# Designing a minibinder for a halobacterial ABM domain protein

The surface this binder covers, on an ABM domain-containing protein from Halobacteria, runs from a pair of helical stretches through a loop and onto neighboring strands. It mixes hydrophobic side chains, such as phenylalanine, leucine and proline, with acidic ones, mostly glutamate.

The target sequence is: MLVVHAAFPIDPDRIDEALDHAETLVAESNREDGVIDYRAARDVEDGAMLRFFERYEDAEAFESHSRTDHFEAFEAALPDLLAGEPEVWQFEVESAAQLDL

The starting binder, 87 residues long, is: GREMSRAELREFRKRPKNFAKLVFLVYLALKRGEPVDVEELAERFGGTPEEIRRFAESFREYYERARAEGIIPFLAMLRFSQAVNSN

Predicted complex (target, then binder):
């Protein structure tokens, strides 16, 4: 399983526009084969920091995601939305389980 | 064309008003197979059209090498940006 965490510093004057783009990206990404879960959130310490939490079955699923129309649409919008450089972390995970509570 | 050296890239990165956005726009042009509009980018971000052309050539060579190694397009662009920033 591949886990990706991404952080996008957004121009505070453009945050509502960025959230609209992110909403579409999240909805379409969750329909992809090989995407286990795809979520976006605003950072509680910086409301203009847009964070993504992504789970893929494997690296091929992540590569396929990067070629989708909805990813490319988000990518094309980023230059006018960003206030700084994105940060992306990849985690190769041997096992994952939701805890039974 | 003629790419920039690592030292030239470090000095060039200081001149454009928004270097991260410039990198991103060059990346999008290359990904789409479109020519880089060096005159427009020089007007928007600073530098000369020749400096933009040399920068774009340096990015293209880095990007193509990263792509040949199997790095996805978006991450290849981020790797370049981080490599230039860390020096």

At the start, the binder's second helix lies against target Glu75 and Pro79, with salt bridges from binder Lys21 and Lys31 to nearby acids. Its fifth helix and the flanking loops cover target Phe8, Phe62, Phe71 and the stretch from Glu85 to Val88.

All structures here are computer models, and the effects on binding are predicted from them, not measured. Each candidate makes one or more replacements in the best design so far and is compared with it.

1. With Arg32Ile/Asn85Thr, the binder is predicted to hold the target about as firmly. Binder Arg32 only grazes target Ala76, so isoleucine has little to lose there. Threonine gives up the hydrogen bond from binder Asn85 to target Glu85, which suggests that this bond is worth little. The starting design stays.

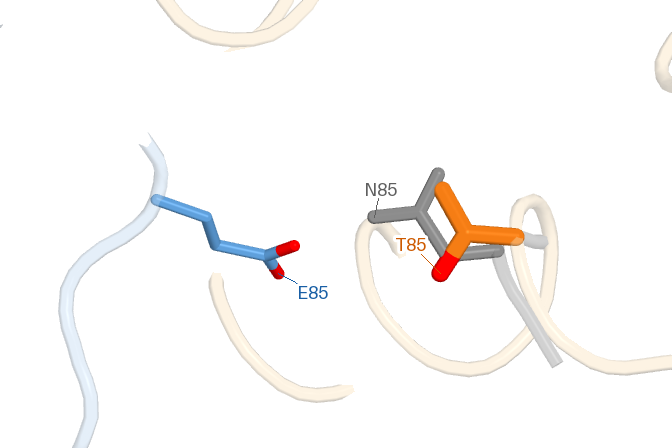
Asn85Thr beside target Glu85, with the old side chain in gray, the new one in orange and the target in blue. Dashes in these pictures mark polar contacts in a single prediction; a bond that most other predictions lack is treated as absent in the text.

2. In the presence of Ser81Met, predicted binding appears enhanced. Serine scarcely reaches target Glu85, whereas the longer methionine rests against it, probably using the glutamate's nonpolar stem as a packing surface. Binder Ala20 also gains contact with that glutamate, and binder Phe24 trades target Glu75 for Pro86. Ser81Met is carried forward.

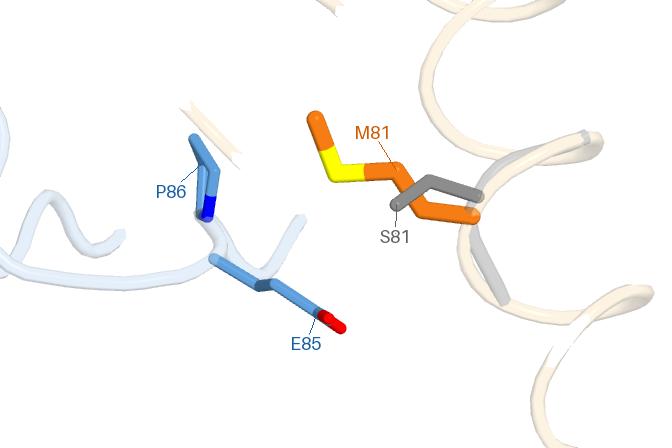
Ser81Met with target Glu85 and Pro86.

3. Under Ile72His/Phe74Asn, the interface is expected to become far weaker. Binder Ile72 normally covers target Phe62 and Glu63, while binder Phe74 nestles among target Phe8, Phe71, Glu75 and Leu78. The candidate cannot be placed reliably on the target. Polar side chains plausibly suit this largely oily patch poorly, though their separate effects are unknown. Neither is kept.

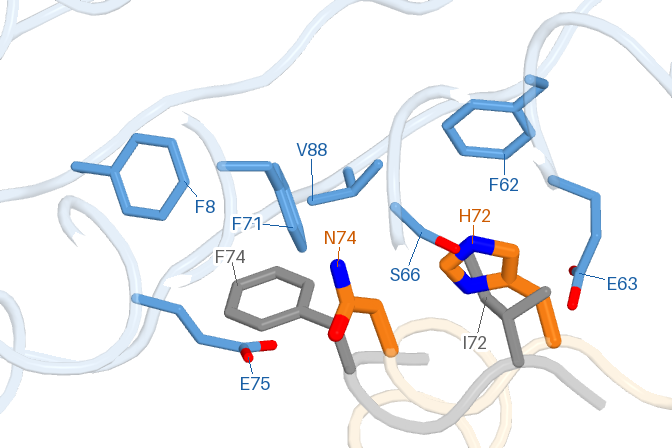
Ile72His/Phe74Asn with target residues including Phe8, Phe62 and Phe71.

4. With Lys21Phe/Tyr27Lys/Arg44Lys/Leu75Trp, the modelled binder holds the target far less firmly. No dependable arrangement emerges, so any explanation rests on the old contacts. The candidate removes the groups that link binder Lys21 to target Asp80 and binder Tyr27 to target Glu75. Tryptophan may also crowd the space binder Leu75 fills against target Phe62 and Val88. The set is dropped.

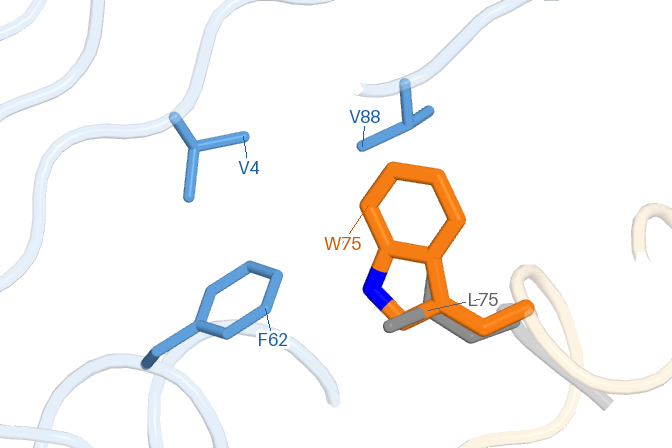
Leu75Trp overlaid on the earlier design's pose, with target Val4, Phe62 and Val88.

5. In the presence of Arg13Lys/Tyr27Asn, computed binding appears greatly diminished. Lysine preserves the salt bridge from binder position 13 to target Glu85. Asparagine, however, hardly reaches target Glu75, which the tyrosine both leans on and hydrogen-bonds to, and binder Lys31 loses its bridge to target Glu72. Losing the tyrosine is the likelier cause, although it is not tested alone. Both replacements are discarded.

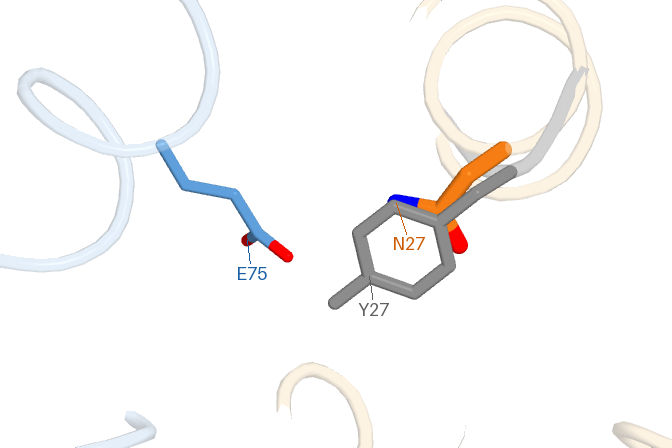
Tyr27Asn beside target Glu75.

6. Under Ile72Leu, the predicted interface becomes neither clearly stronger nor weaker. Leucine covers target Phe62 and Glu63 as isoleucine does. The two share size and hydrophobicity, and this spot seems indifferent to where the side chain branches. The binder keeps Ile72.

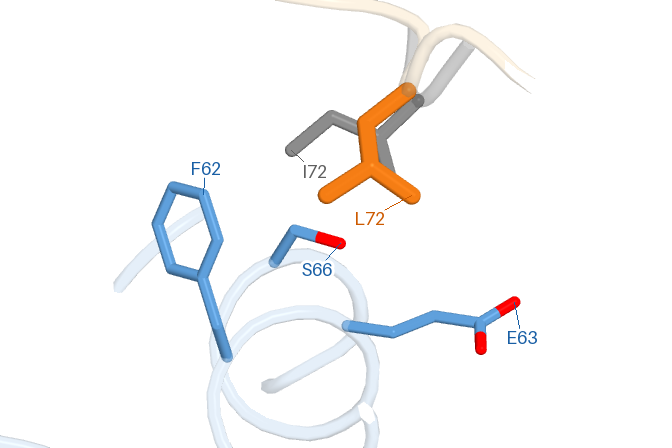
Ile72Leu with target Phe62, Glu63 and Ser66.

7. With Lys21Gln, the binder is expected to hold on about as firmly. Glutamine gives up the salt bridge to target Asp80, but stays against target Pro79 and hydrogen-bonds to its backbone. Meanwhile binder Arg44 pairs with the aspartate, which may make up for the lost charge. The replacement is not adopted here.

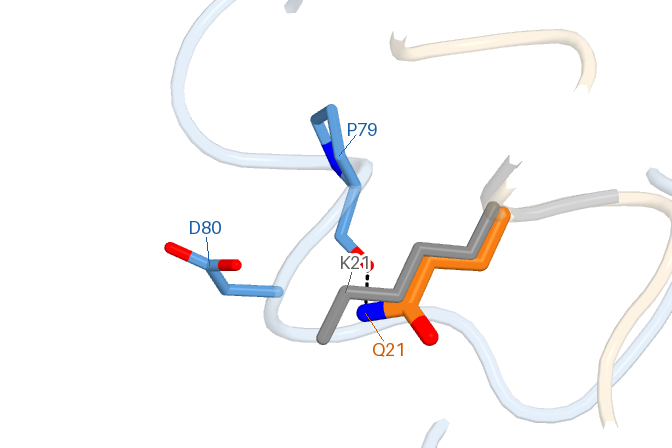
Lys21Gln with target Pro79 and Asp80.

8. In the presence of Arg6Lys/Ile72Leu, modelled binding appears essentially unaffected. Binder position 6, in the first helix, has no lasting contact with the target as either residue, and leucine again takes over the packing against target Phe62 and Glu63. The best design so far is unchanged.

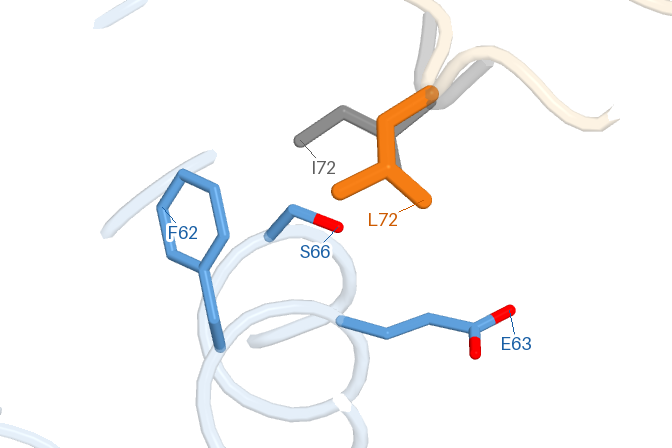
Ile72Leu in this candidate, beside target Phe62, Glu63 and Ser66.

9. Under Arg13Lys/Tyr27Ile/Phe74His/Asn85Ile, the interface is predicted to become much weaker. The binder's placement is too uncertain to read new contacts. Chemically, isoleucine cannot reproduce the hydrogen bond from binder Tyr27 to target Glu75, and histidine offers a smaller, more polar ring to target Phe8 and Phe71. Either could contribute, and nothing is carried forward.

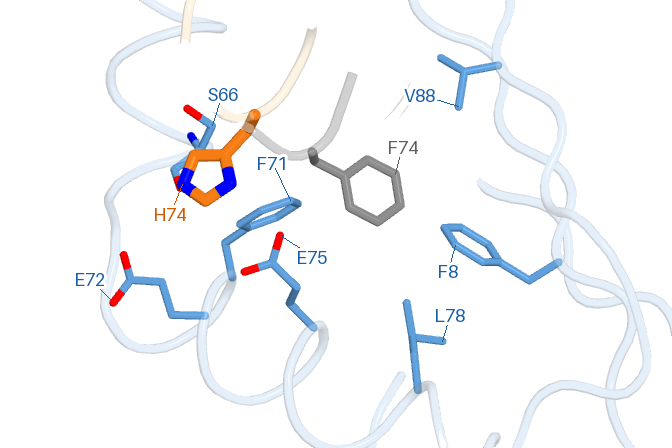
Phe74His overlaid on the earlier design's pose, with target residues including Phe8, Phe71, Glu75 and Leu78.

10. With Pro16Glu/Phe24Ala, the binder is predicted to hold the target more firmly. Binder Phe24 touches target Leu78, Pro79, Leu82 and Pro86, and alanine retains only Pro79. Binder Lys21, though, shifts its packing from target Pro79 to Leu82 and hydrogen-bonds to the backbone of both. Removing the ring may let the second helix settle more comfortably. Binder position 16 makes no stable contact either way, but an indirect effect remains possible. Both replacements are kept.

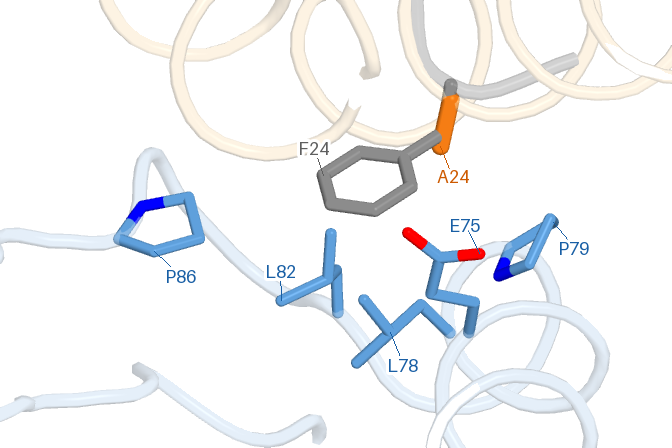
Phe24Ala with target Glu75, Leu78, Pro79, Leu82 and Pro86.

11. In the presence of Phe19Arg/Ile72Tyr/Phe74Lys/Met81Asn, predicted binding appears sharply diminished. The new tyrosine lies against target Phe62, Ser66 and Phe71 and hydrogen-bonds to Glu75, but the other new side chains find no steady partner. The binder shifts: its Lys17 reaches target Asp11 and Ala83, while its Arg13, Ala20 and Lys21 lose contacts. The gains apparently cannot repay these losses and the missing packing at binder positions 74 and 81. The candidate is set aside.

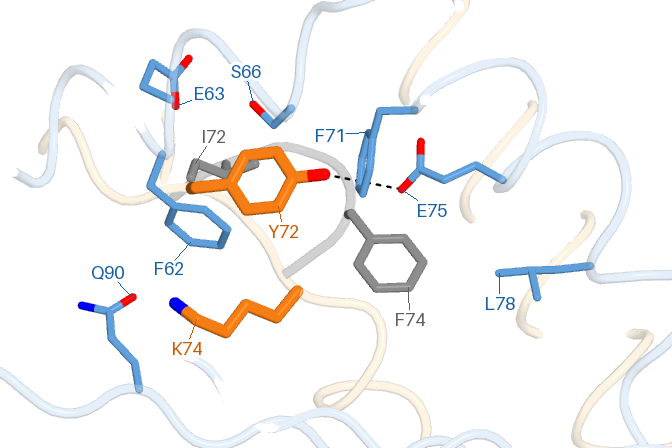
Ile72Tyr/Phe74Lys with target residues including Phe62, Ser66, Phe71 and Glu75.

12. Under Ser86Asn, the computed interface stays about as strong. This position lies in the binder's tail, where neither small polar side chain engages the target consistently, so little change is unsurprising. Serine stays.

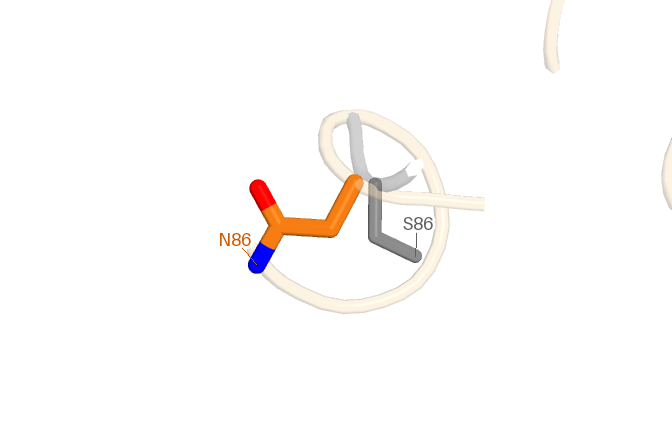
Ser86Asn, with no target residue near enough to draw.

13. With Arg2Pro/Lys21Gln/Met81Phe/Asn85Arg, the modelled binder grips the target more firmly. Binder Arg85 turns a glancing contact with target Glu85 into a salt bridge, and binder Phe81 takes over methionine's packing against target Glu85 and Pro86. Binder Gln21 rests on target Pro79 and Leu82, keeping lysine's backbone hydrogen bond only to the latter, which binder Ala20 now touches too. Binder Pro2 has no stable contact. The salt bridge and the broad ring are plausible contributors, but neither is isolated. All four replacements go forward.

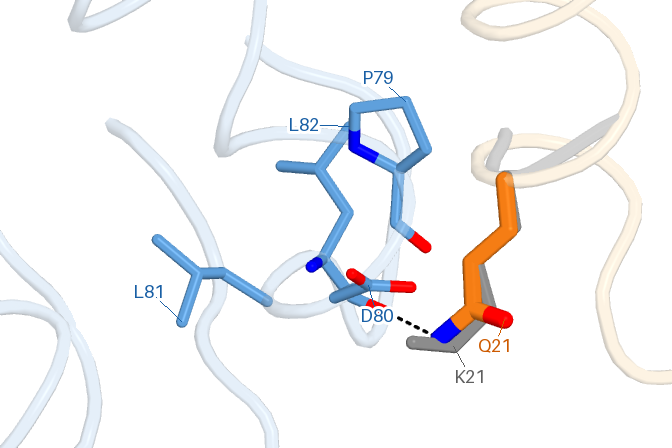
Lys21Gln with target Pro79, Asp80, Leu81 and Leu82.

14. In the presence of Phe12Leu/Leu25Ser, predicted binding appears little changed. Binder position 12 has no regular partner before or after, and serine only brushes target Pro79, where leucine fits snugly. Target Leu78 gains contact with binder Ala24 and loses it with binder Phe74, while binder Ala20 slips off target Glu85. Other residues covering the proline may make binder Leu25 dispensable. Neither replacement is retained.

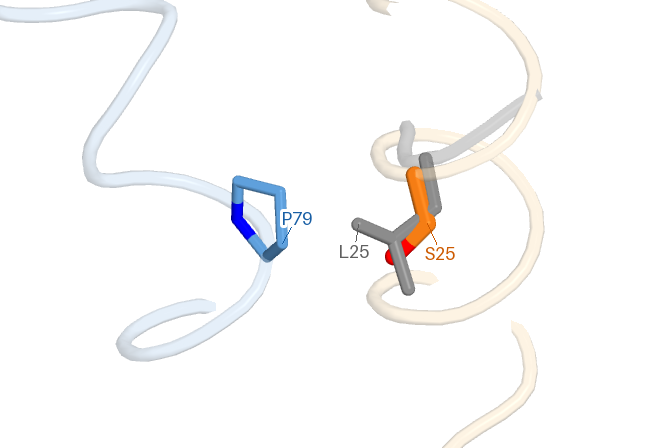
Leu25Ser beside target Pro79.

15. Under Phe74Leu, the interface is expected to become weaker. Phenylalanine spans target Phe8, Phe71, Glu75 and Leu78, whereas leucine reaches only Phe71. Because this replacement comes alone and remains hydrophobic, it suggests that the pocket needs the reach and flat shape of the ring as well as its oiliness. The binder keeps Phe74.

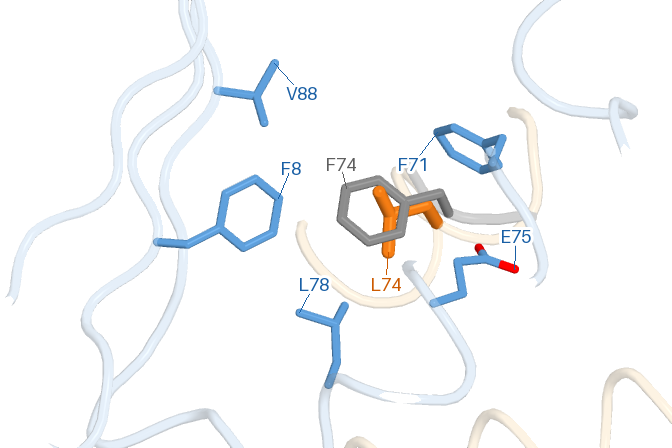
Phe74Leu with target Phe8, Phe71, Glu75, Leu78 and Val88.

16. With Gln21Arg/Leu78Val, the binder is predicted to hold the target about as firmly. Arginine preserves glutamine's contacts and adds a salt bridge to target Asp11. The shorter valine keeps target Val88 but loses Pro86, and binder Phe74 parts from target Leu78. Gains and losses may cancel, or each may simply be small. The best design so far stands.

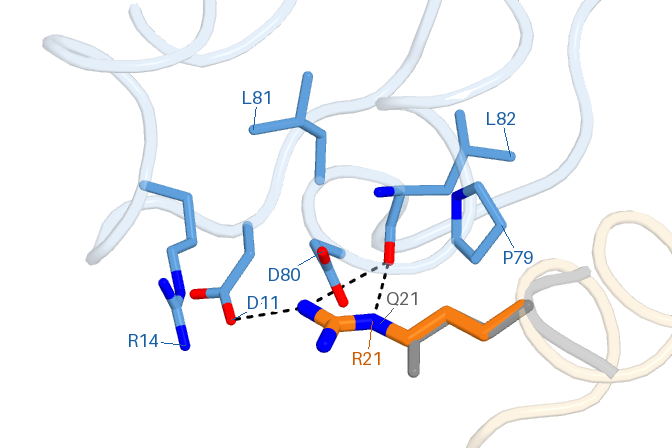
Gln21Arg with target residues including Asp11, Pro79 and Leu82.

17. In the presence of Leu78Lys/Phe81Ala, computed binding appears greatly diminished. Lysine only skims target Pro86 and Val88, which leucine covers, and alanine keeps target Glu85 but no longer reaches Pro86. Binder Leu75 also loses target Phe62. A new hydrogen bond from binder Gln21 to the backbone of target Pro79 seems small compensation for thinning the fifth helix's hydrophobic face. Both replacements are dropped.

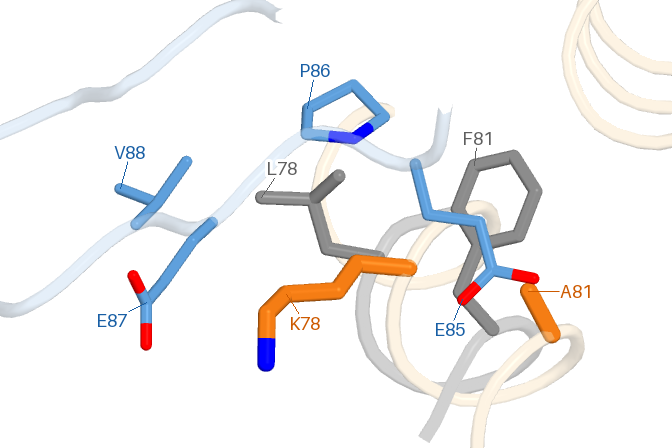
Leu78Lys/Phe81Ala with target Glu85, Pro86, Glu87 and Val88.

18. Under Pro49Glu/Leu78Val, the modelled interface becomes neither noticeably stronger nor weaker. Binder position 49, in the fourth helix, stays out of steady contact. Valine again holds target Val88 without Pro86, and binder Phe74 again loses target Leu78. With no new salt bridge to compensate this time, a smaller hydrophobic residue seems tolerable at binder position 78. Neither replacement is adopted.

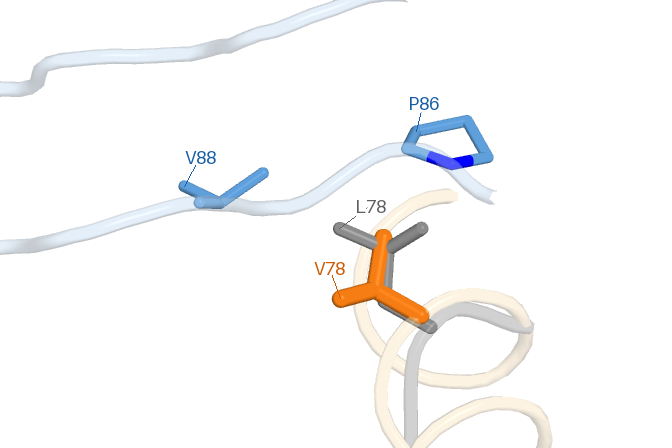
Leu78Val with target Pro86 and Val88.

19. With Ala24Arg/Leu28Thr/Arg44Asp/Phe81Arg, the binder is expected to hold the target far less firmly. Its position on the target is unresolved, leaving several possible causes. Arginines replace nonpolar residues that face target Pro79 and Pro86, and threonine shortens a side chain that covers target Glu75, Ala76 and Pro79. Aspartate could also repel target Asp80, the salt-bridge partner of binder Arg44. The set is discarded.

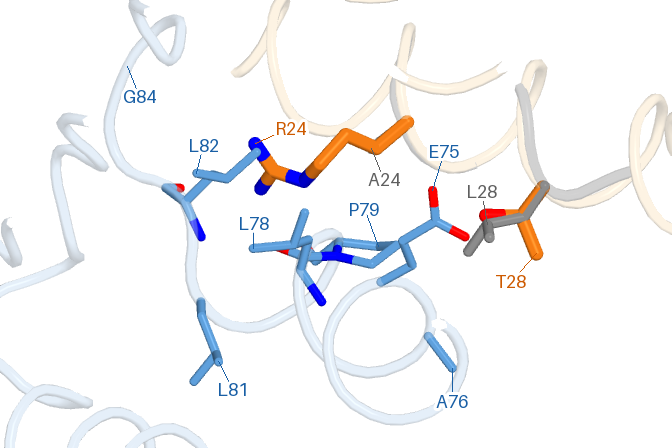
Ala24Arg/Leu28Thr overlaid on the earlier design's pose, with target residues including Glu75, Ala76, Pro79 and Leu82.

The best design overall is candidate 13, which is predicted to bind far better than the start. It differs from the starting binder by Arg2Pro/Pro16Glu/Lys21Gln/Phe24Ala/Ser81Phe/Asn85Arg, and its interface is modelled with confidence.

Its sequence is: GPEMSRAELREFRKREKNFAQLVALVYLALKRGEPVDVEELAERFGGTPEEIRRFAESFREYYERARAEGIIPFLAMLRFFQAVRSN

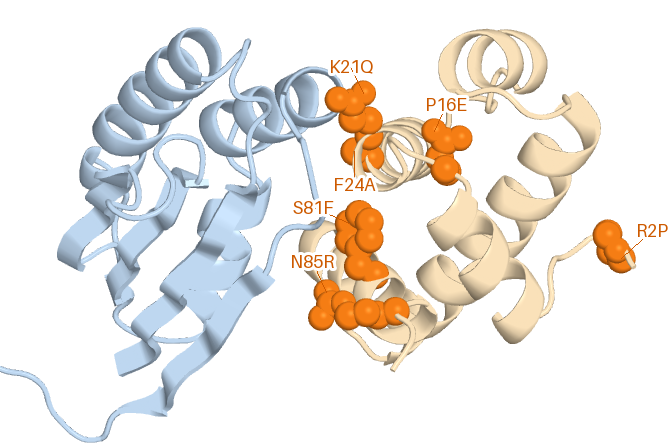
The whole final complex, with the target in pale blue, the binder in pale orange and side chains that differ from the start as orange spheres.

Against this target, the predictions favor a continuous hydrophobic face on and beside the binder's fifth helix. The clearest preference is for phenylalanine at binder position 74, facing target Phe8 and Phe71, where even leucine falls short. Around it, the binder does well with isoleucine or leucine at 72, leucine at 75, and leucine or valine at 78. Binder position 81 favors a large nonpolar residue, methionine or phenylalanine, over target Glu85 and Pro86.

On the binder's second helix, the favored pattern is a small alanine at 24 and leucine at 28 against target Pro79, with tyrosine at 27 reaching target Glu75, although the evidence for each comes from combined replacements. Binder position 21 accepts lysine, glutamine or arginine, all long side chains able to donate a hydrogen bond to the target's backbone. Around the edge, positive charges meet the target's acids: binder Arg13 and Arg85 pair with target Glu85, binder Lys31 with target Glu72 and Glu75, and binder Arg44 with target Asp80.

The predictions disfavor candidates that put polar or charged residues into the fifth helix's hydrophobic face or give up binder Tyr27, and new polar contacts elsewhere do not rescue lost packing on that face. They favor keeping the target's oily patch covered, with bulk only where it fits, and meeting the surrounding acids with long, positively charged side chains.